User: I have a 94-residue minibinder designed against a ricin B lectin domain-containing protein from Agaricales.

Starting design: MSLIERIIKELAKHVTPEELAFLEAIGSDPNLTMEQKLQILQLYYTGVAFQIEDEEDLDKLNEAFSEAVNSVPSEFLRESFRELKEFVRRMRSR

Target: MILSLLALPLLFAAANASPAPRSPWQPTLRACINQFTSNGDVYRLVDATTFSQYIQCTYTHDSGGGSSSTEYCWYDYQTYALDHYPNTPLPVDSNANCPAVLPLAQNYLIKTASTGKCITMSGNYDGAPVRIQDCDYRHGNPNQRWHFEGSIIQALGTNKCLDVTDGNSANGAKLQVWTCVDGAANQQFQHWVSNVLVVPEDHISWLLHPFQCLDLTDGNLANGTPIQIWACNYQNPNQKWFIEPSV

Predicted structure:
Amino acid sequence: MILSLLALPLLFAAANASPAPRSPWQPTLRACINQFTSNGDVYRLVDATTFSQYIQCTYTHDSGGGSSSTEYCWYDYQTYALDHYPNTPLPVDSNANCPAVLPLAQNYLIKTASTGKCITMSGNYDGAPVRIQDCDYRHGNPNQRWHFEGSIIQALGTNKCLDVTDGNSANGAKLQVWTCVDGAANQQFQHWVSNVLVVPEDHISWLLHPFQCLDLTDGNLANGTPIQIWACNYQNPNQKWFIEPSV
Amino acid sequence: MSLIERIIKELAKHVTPEELAFLEAIGSDPNLTMEQKLQILQLYYTGVAFQIEDEEDLDKLNEAFSEAVNSVPSEFLRESFRELKEFVRRMRSR
Repeated sequence: MILSLLALPLLFAAANASPAPRSPWQPTLRACINQFTSNGDVYRLVDATTFSQYIQCTYTHDSGGGSSSTEYCWYDYQTYALDHYPNTPLPVDSNANCPAVLPLAQNYLIKTASTGKCITMSGNYDGAPVRIQDCDYRHGNPNQRWHFEGSIIQALGTNKCLDVTDGNSANGAKLQVWTCVDGAANQQFQHWVSNVLVVPEDHISWLLHPFQCLDLTDGNLANGTPIQIWACNYQNPNQKWFIEPSV
Repeated sequence: MSLIERIIKELAKHVTPEELAFLEAIGSDPNLTMEQKLQILQLYYTGVAFQIEDEEDLDKLNEAFSEAVNSVPSEFLRESFRELKEFVRRMRSR
């Protein structure tokens, strides 16, 4: 069941709000479990992607003898029920050992539209650069885990928010983290995450400078590539991001 | 003039030539549905509307968006626009 947007905290918080709105997320999204054991075998998450109609959890599973295999668990996007893809009865499509219940998301990854890279702060200090790194689904890299609250994107478990350095709206201005400041214009971002509205892919733009988008510098997928602000271009894959729930 | 073109006309008064070229590319993209174009254009409403000084210009922009979101079967787009208008109203009143 998709919850009504009329229940969004934005409407309730606005009477007492600092300058920027706090846009709610959908009430509950569930995430691929990062590891499970079935019949003595360990399945380790190596990719999680929420598509428009299903959740795909991808695992490696060592079969003994030094070989491994890739296993898939598919879940209905709206109900989170274990599902099959493409439209075949269970258990043919999902690994028979897939968990029936997905855990609640505890945080989010901001993934390149190309698989395997995640927006990552370089450290928990004011001015730390924000770059891409390989996505770590096993909690080995806490610096790529984000909490979304209204227009704020906050590094999980910290007081640091995604921040446009010096509030500079020129193309090429770098992203950093900085101590969260209520109403700070350079810490307010927008994107659409909706269970009922299909978008090709999310752009993340600066709320009060909406023609400036989060951009992967030169489209370079190498680890350590900085994230910048650049003029929005709907067709530019360097500005397309998946916001993926995680545990 | 289409509903999308009307929105872009009202935004055009308050954006740079480069920004306008971007909006026009969205508006003329044959691979986007009316709903997808509106979803994208709403992202630019808040920043532009916040900076508009002329109340008549803001009213025209609001009318253009309202007419367009009411023309599609998406209640989400209508509710989203209503929330964006209220946010702008609060921001401008401080």

How does it sit?

Advisor: Binder V15, E19, F22, L23 and Y44 gather around target F211. Along helix 3, binder L43 meets target Q190 and W192, while binder T46 and F50 rest on target L207 and L208, respectively. Every structure and binding outcome here comes from computation, not experiment.

User: Take that as the baseline. How does E79R alter the way the binder recognises the target?

Advisor: Predicted recognition worsens. Binder E79, on helix 5, has no lasting target contact, yet with arginine the complex cannot be modelled reliably. The charge reversal may matter, but the contacts offer no explanation. The baseline stays.

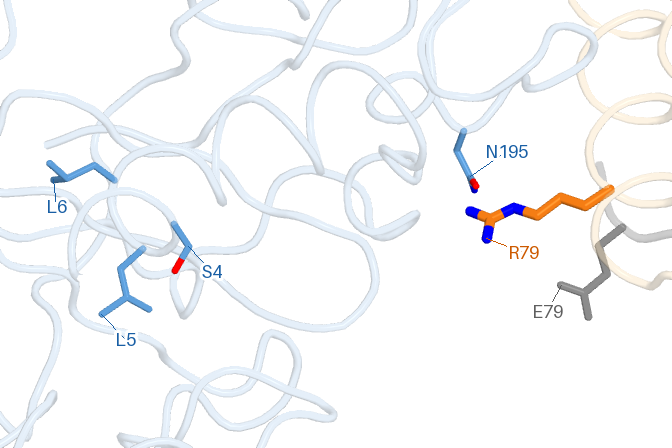
E79R with target S4, L5, L6 and N195, showing the old side chain in gray, the new in orange and target residues in blue. Each close-up shows one of several predicted models, with close polar atoms joined by dashes; the text goes by what most predictions agree on, which may be fewer bonds.

User: What's L32Y+E79L likely to do to binding?

Advisor: Likely diminish it, so neither is kept. Binder L32, in a loop, and E79 both lack steady target partners, and the variant has no dependable placement. Losing the glutamate could be the common cost in these rounds, but the bulkier tyrosine confounds that reading.

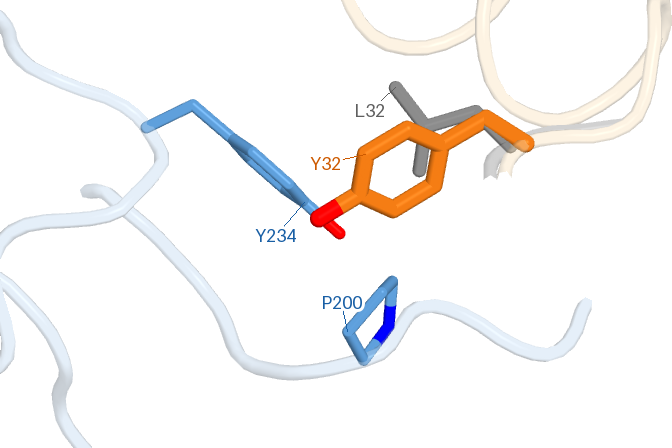
L32Y overlaid on the baseline pose, with target P200 and Y234.

User: Should F22Q go into affinity maturation?

Advisor: Yes; it is predicted to boost binding greatly. On binder helix 2, phenylalanine lies against target F211, C232 and Y234, whereas glutamine only grazes F211, A231 and C232. The binder repositions: its D29 and T46 gain hydrogen bonds to target Y234 and Q190, respectively, and its Y44 reaches target C232. A slimmer, polar side chain may permit a fit that the ring obstructs. F22Q joins the baseline.

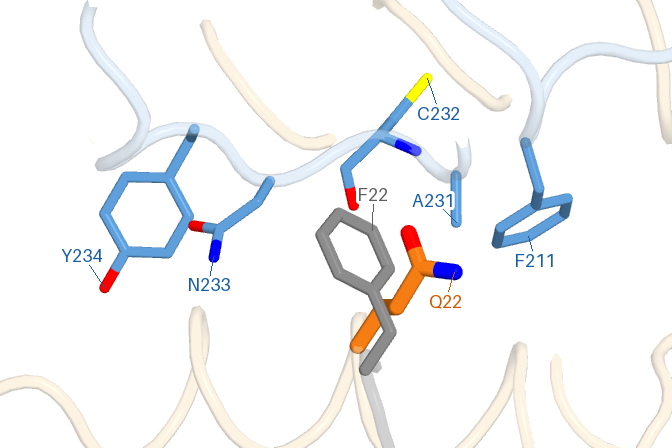
F22Q with target F211, A231, C232 and Y234.

User: Tell me plainly whether E79F+E83L helps or harms binding.

Advisor: Harms, by prediction. On helix 5, binder F79 picks up target P21, but L83 gives up the glutamate's contact with target S23. In the shifted pose, binder T46 loses its hydrogen bond to target Q190, and binder S80 and L84 leave target W192. The new hydrophobic contact apparently cannot compensate, and the pair is dropped.

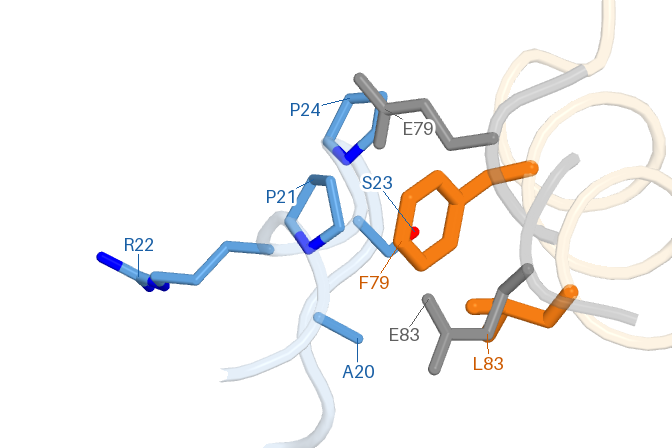
E79F+E83L with target A20 through P24.

User: Does E83L+F87Y make a better or a worse binder?

Advisor: A worse one, as modelled, so the baseline holds. Binder position 83 again loses target S23. Binder F87, also on helix 5, presses against target W25 and L207, while the more polar tyrosine only brushes L207. Binder Y44, T46 and S80 also lose their respective links to target C232, Q190 and W192. E83L is a suspect, but is not isolated.

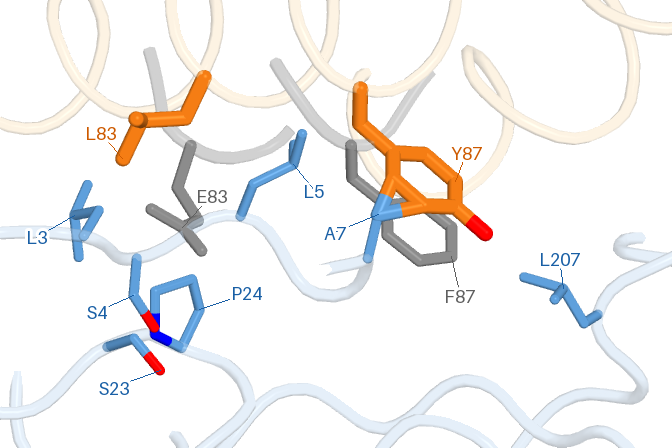
E83L+F87Y with target S23, P24 and L207.

User: How does Y44E alter recognition?

Advisor: Predicted recognition worsens sharply. Binder Y44, on helix 3, lies against target F211 and C232; with glutamate, no reliable pose emerges. A charge probably suits this nonpolar patch poorly, and the ring's packing surface is gone. Tyrosine stays.

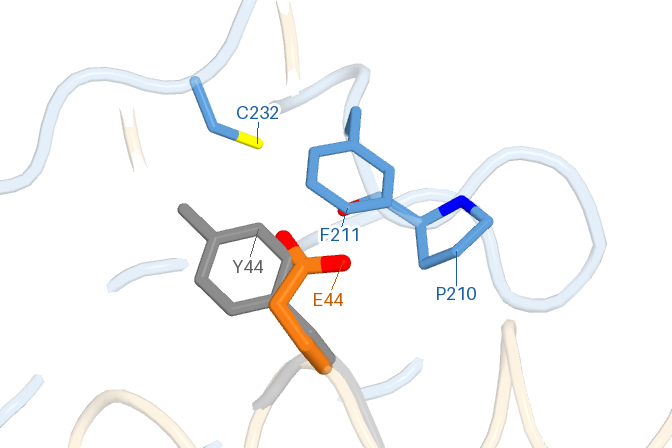
Y44E overlaid on the baseline pose, with target P210, F211 and C232.

User: What's Q39L+V48T likely to do?

Advisor: Likely diminish binding. On helix 3, binder position 39 trades target W192 and V196 for V199, while position 48 still skims target P210 but no longer F211. Binder Q22 gains a hydrogen bond to the target C232 backbone, yet binder S80 and L84 leave target W192. Uncovering that tryptophan may be the cost. Neither mutation is kept.

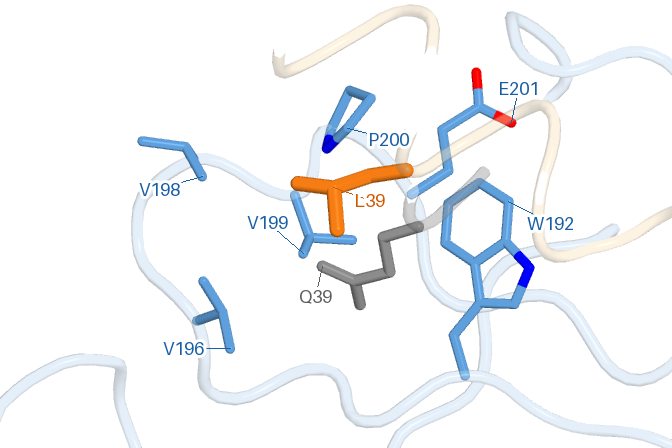
Q39L with target W192, V196 and V199.

User: Should V15L go into affinity maturation?

Advisor: No; it is expected to undermine binding severely. Both residues meet target F211 from a binder loop, but the pose moves, breaking binder T46's hydrogen bond to target Q190 and parting binder L84 from target W192. Leucine's extra length may push the binder out of register.

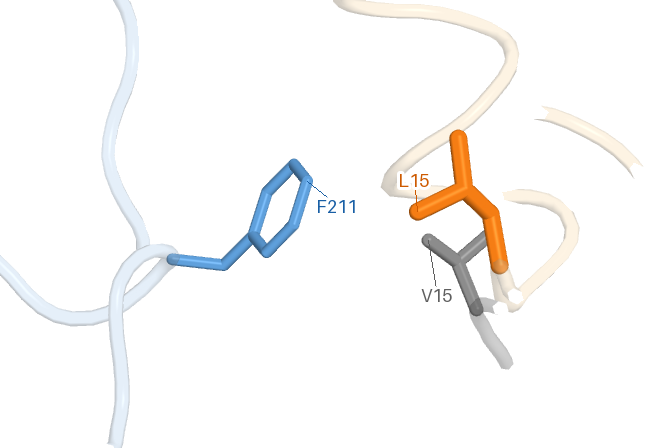
V15L with target F211.

User: Plainly, does E19I help or harm?

Advisor: It harms predicted binding badly and is dropped. On binder helix 2, isoleucine touches target F211 as glutamate does, but binder V15 and L23 come off that ring, and binder Y44 leaves target C232. A stiff, beta-branched side chain may disturb how its neighbours pack.

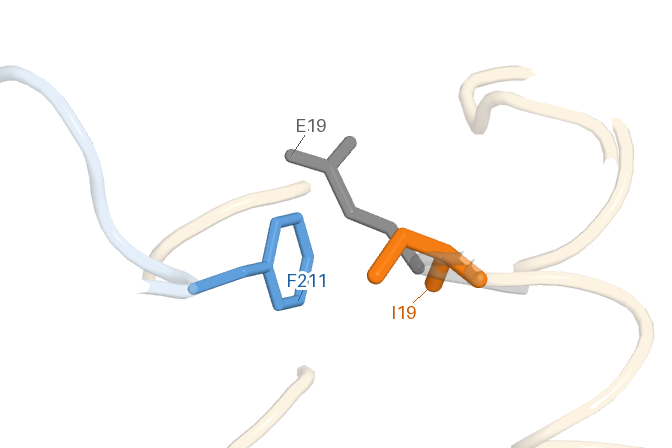
E19I with target F211.

User: Is the binder better or worse with L23W+T46S?

Advisor: Far worse in the prediction, so the baseline stands. Binder L23, on helix 2, contacts target F211; binder T46, on helix 3, hydrogen-bonds to target Q190 and leans on target L207. The variant cannot be placed with confidence. Tryptophan may crowd the site and serine lacks threonine's methyl group, but this round cannot separate their effects.

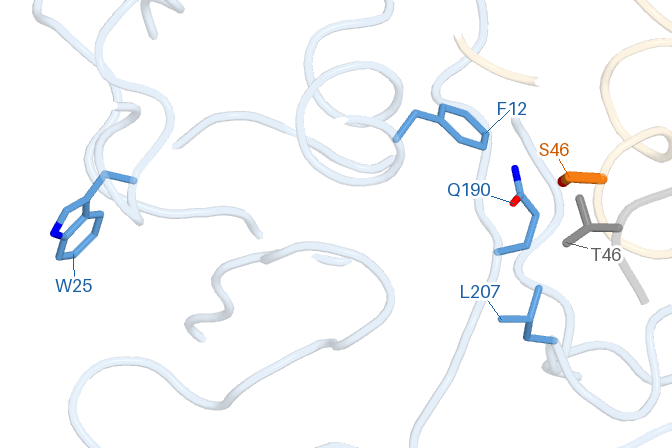
T46S with target F12, W25, Q190 and L207.

User: How does F76M alter recognition?

Advisor: Predicted recognition is essentially unchanged. On binder helix 5, methionine retains phenylalanine's contact with target L197 and adds target V196. Either hydrophobic side chain seems adequate, and the baseline keeps F76.

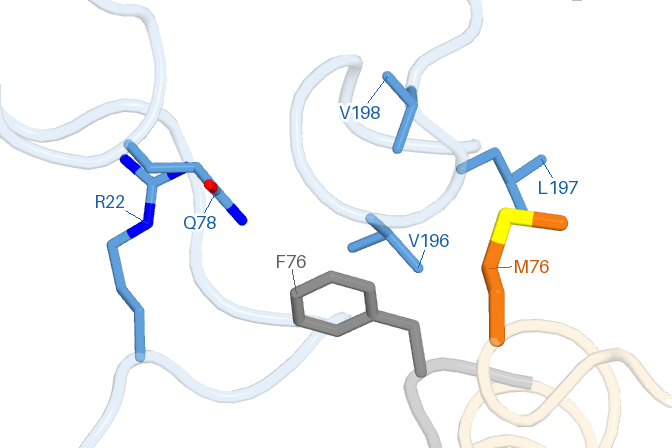
F76M with target V196, L197 and V198.

User: What's Q42I likely to do to binding?

Advisor: Likely next to nothing. On helix 3, binder Q42 hydrogen-bonds through its backbone to target Q190; isoleucine instead rests on target W192. Binder Y44 and L84 slip off target C232 and W192, respectively, so gains and losses may cancel. The baseline keeps Q42.

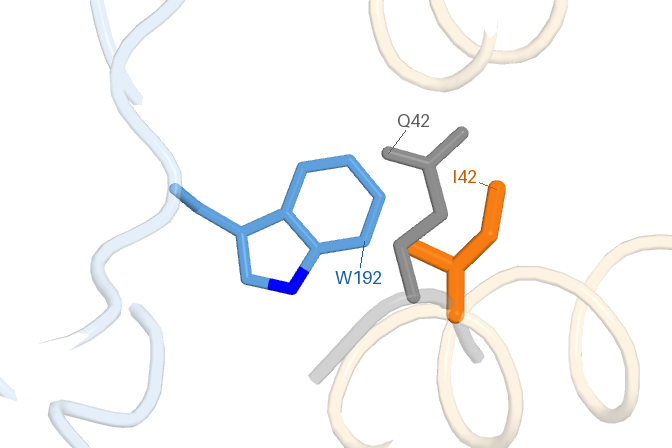
Q42I with target W192.

User: Should F50A go into affinity maturation?

Advisor: Yes; it boosts computed binding. Binder F50, on helix 3, sits against target L208, which alanine hardly reaches. The pose adjusts, bringing binder M91 onto target L207. Removing bulk may let helix 5 settle closer. F50A joins the baseline.

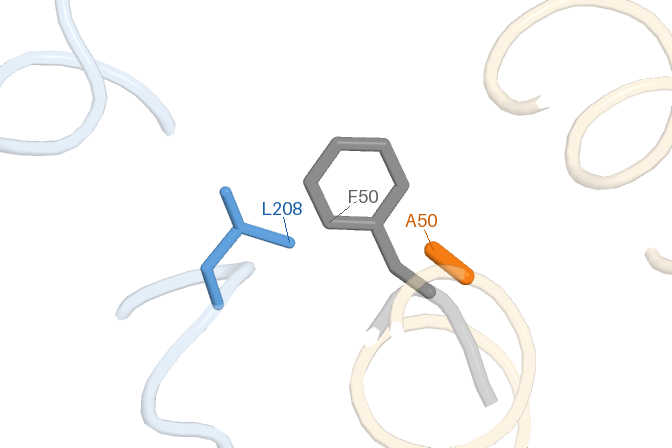
F50A with target L208.

User: Tell me whether L43P+L84R helps or harms.

Advisor: Helps, by prediction, and both enter the baseline. Proline often strains helices, yet on binder helix 3 it preserves leucine's packing on target W192 and the backbone hydrogen bond to target Q190. On helix 5, binder position 84 swaps a faint touch on target W192 for a hydrogen bond to Q190, plausibly through arginine's long polar reach. Binder Q22 also bonds to the target F211 backbone, while binder T46 leaves target L207. Neither mutation can be credited alone.

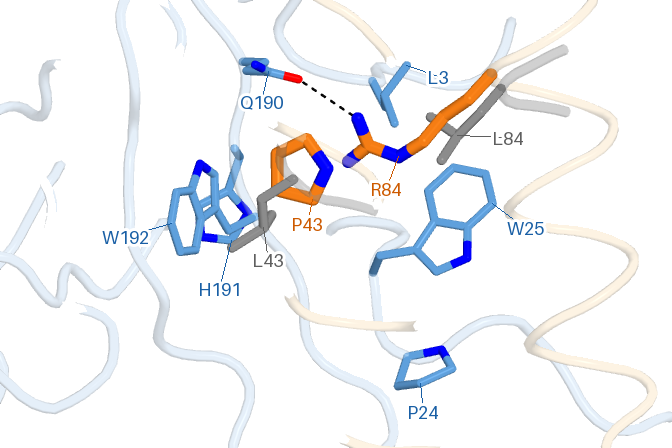
L43P+L84R with target Q190, H191 and W192.

User: Does G47N make a better or a worse binder?

Advisor: A much worse one, as modelled. Binder G47, on helix 3, lightly touches target L207, L208 and P210, and asparagine yields no trustworthy pose. There is probably too little room for its side chain, so glycine stays.

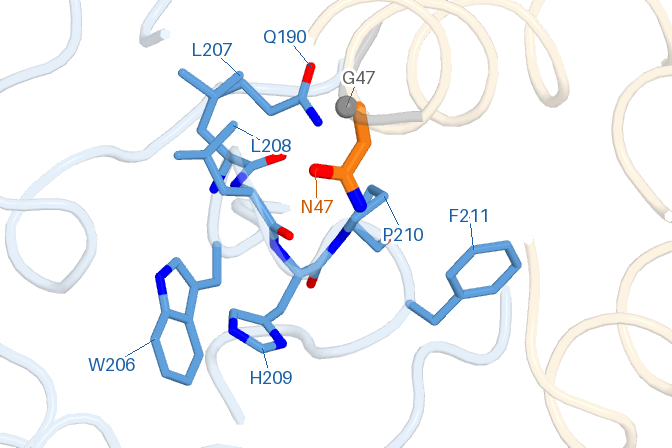
G47N overlaid on the baseline pose, with target L207, L208 and P210.

User: Which design comes out best overall?

Advisor: The one carrying F22Q+L43P+F50A+L84R, with a confidently modelled interface and far better predicted binding than the start.

Its sequence: MSLIERIIKELAKHVTPEELAQLEAIGSDPNLTMEQKLQILQPYYTGVAAQIEDEEDLDKLNEAFSEAVNSVPSEFLRESFRERKEFVRRMRSR

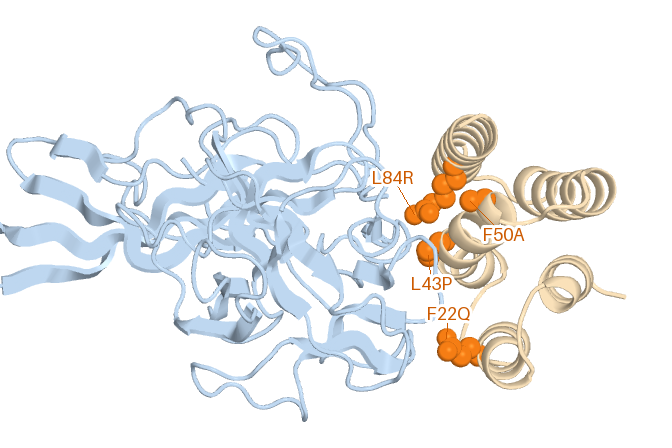
The final complex, with the target pale blue, the binder pale orange and side chains differing from the start as orange spheres.

User: What does this target want from a binder?

Advisor: The predictions favor surrounding target F211 with binder V15, E19, L23, V48 and aromatic Y44, plus a polar Q22 that bonds to its backbone. Target Y234 takes hydrophobic packing from binder I26, L32 and I40, and a hydrogen bond from binder D29.

Around target Q190 and W192, they favor binder P43 and R84 as a pair, with binder Q39 bonding to the target V193 backbone. Facing target L207 and L208, they favor small residues at binder 47 and 50, flanked by polar Q51 and hydrophobic F87 and M91.

On the binder, they argue against extra bulk at 15 or 47, isoleucine at 19, glutamate at 44 and arginine at 79. Throughout, the fit of the whole interface seems to matter more than how much any one side chain touches.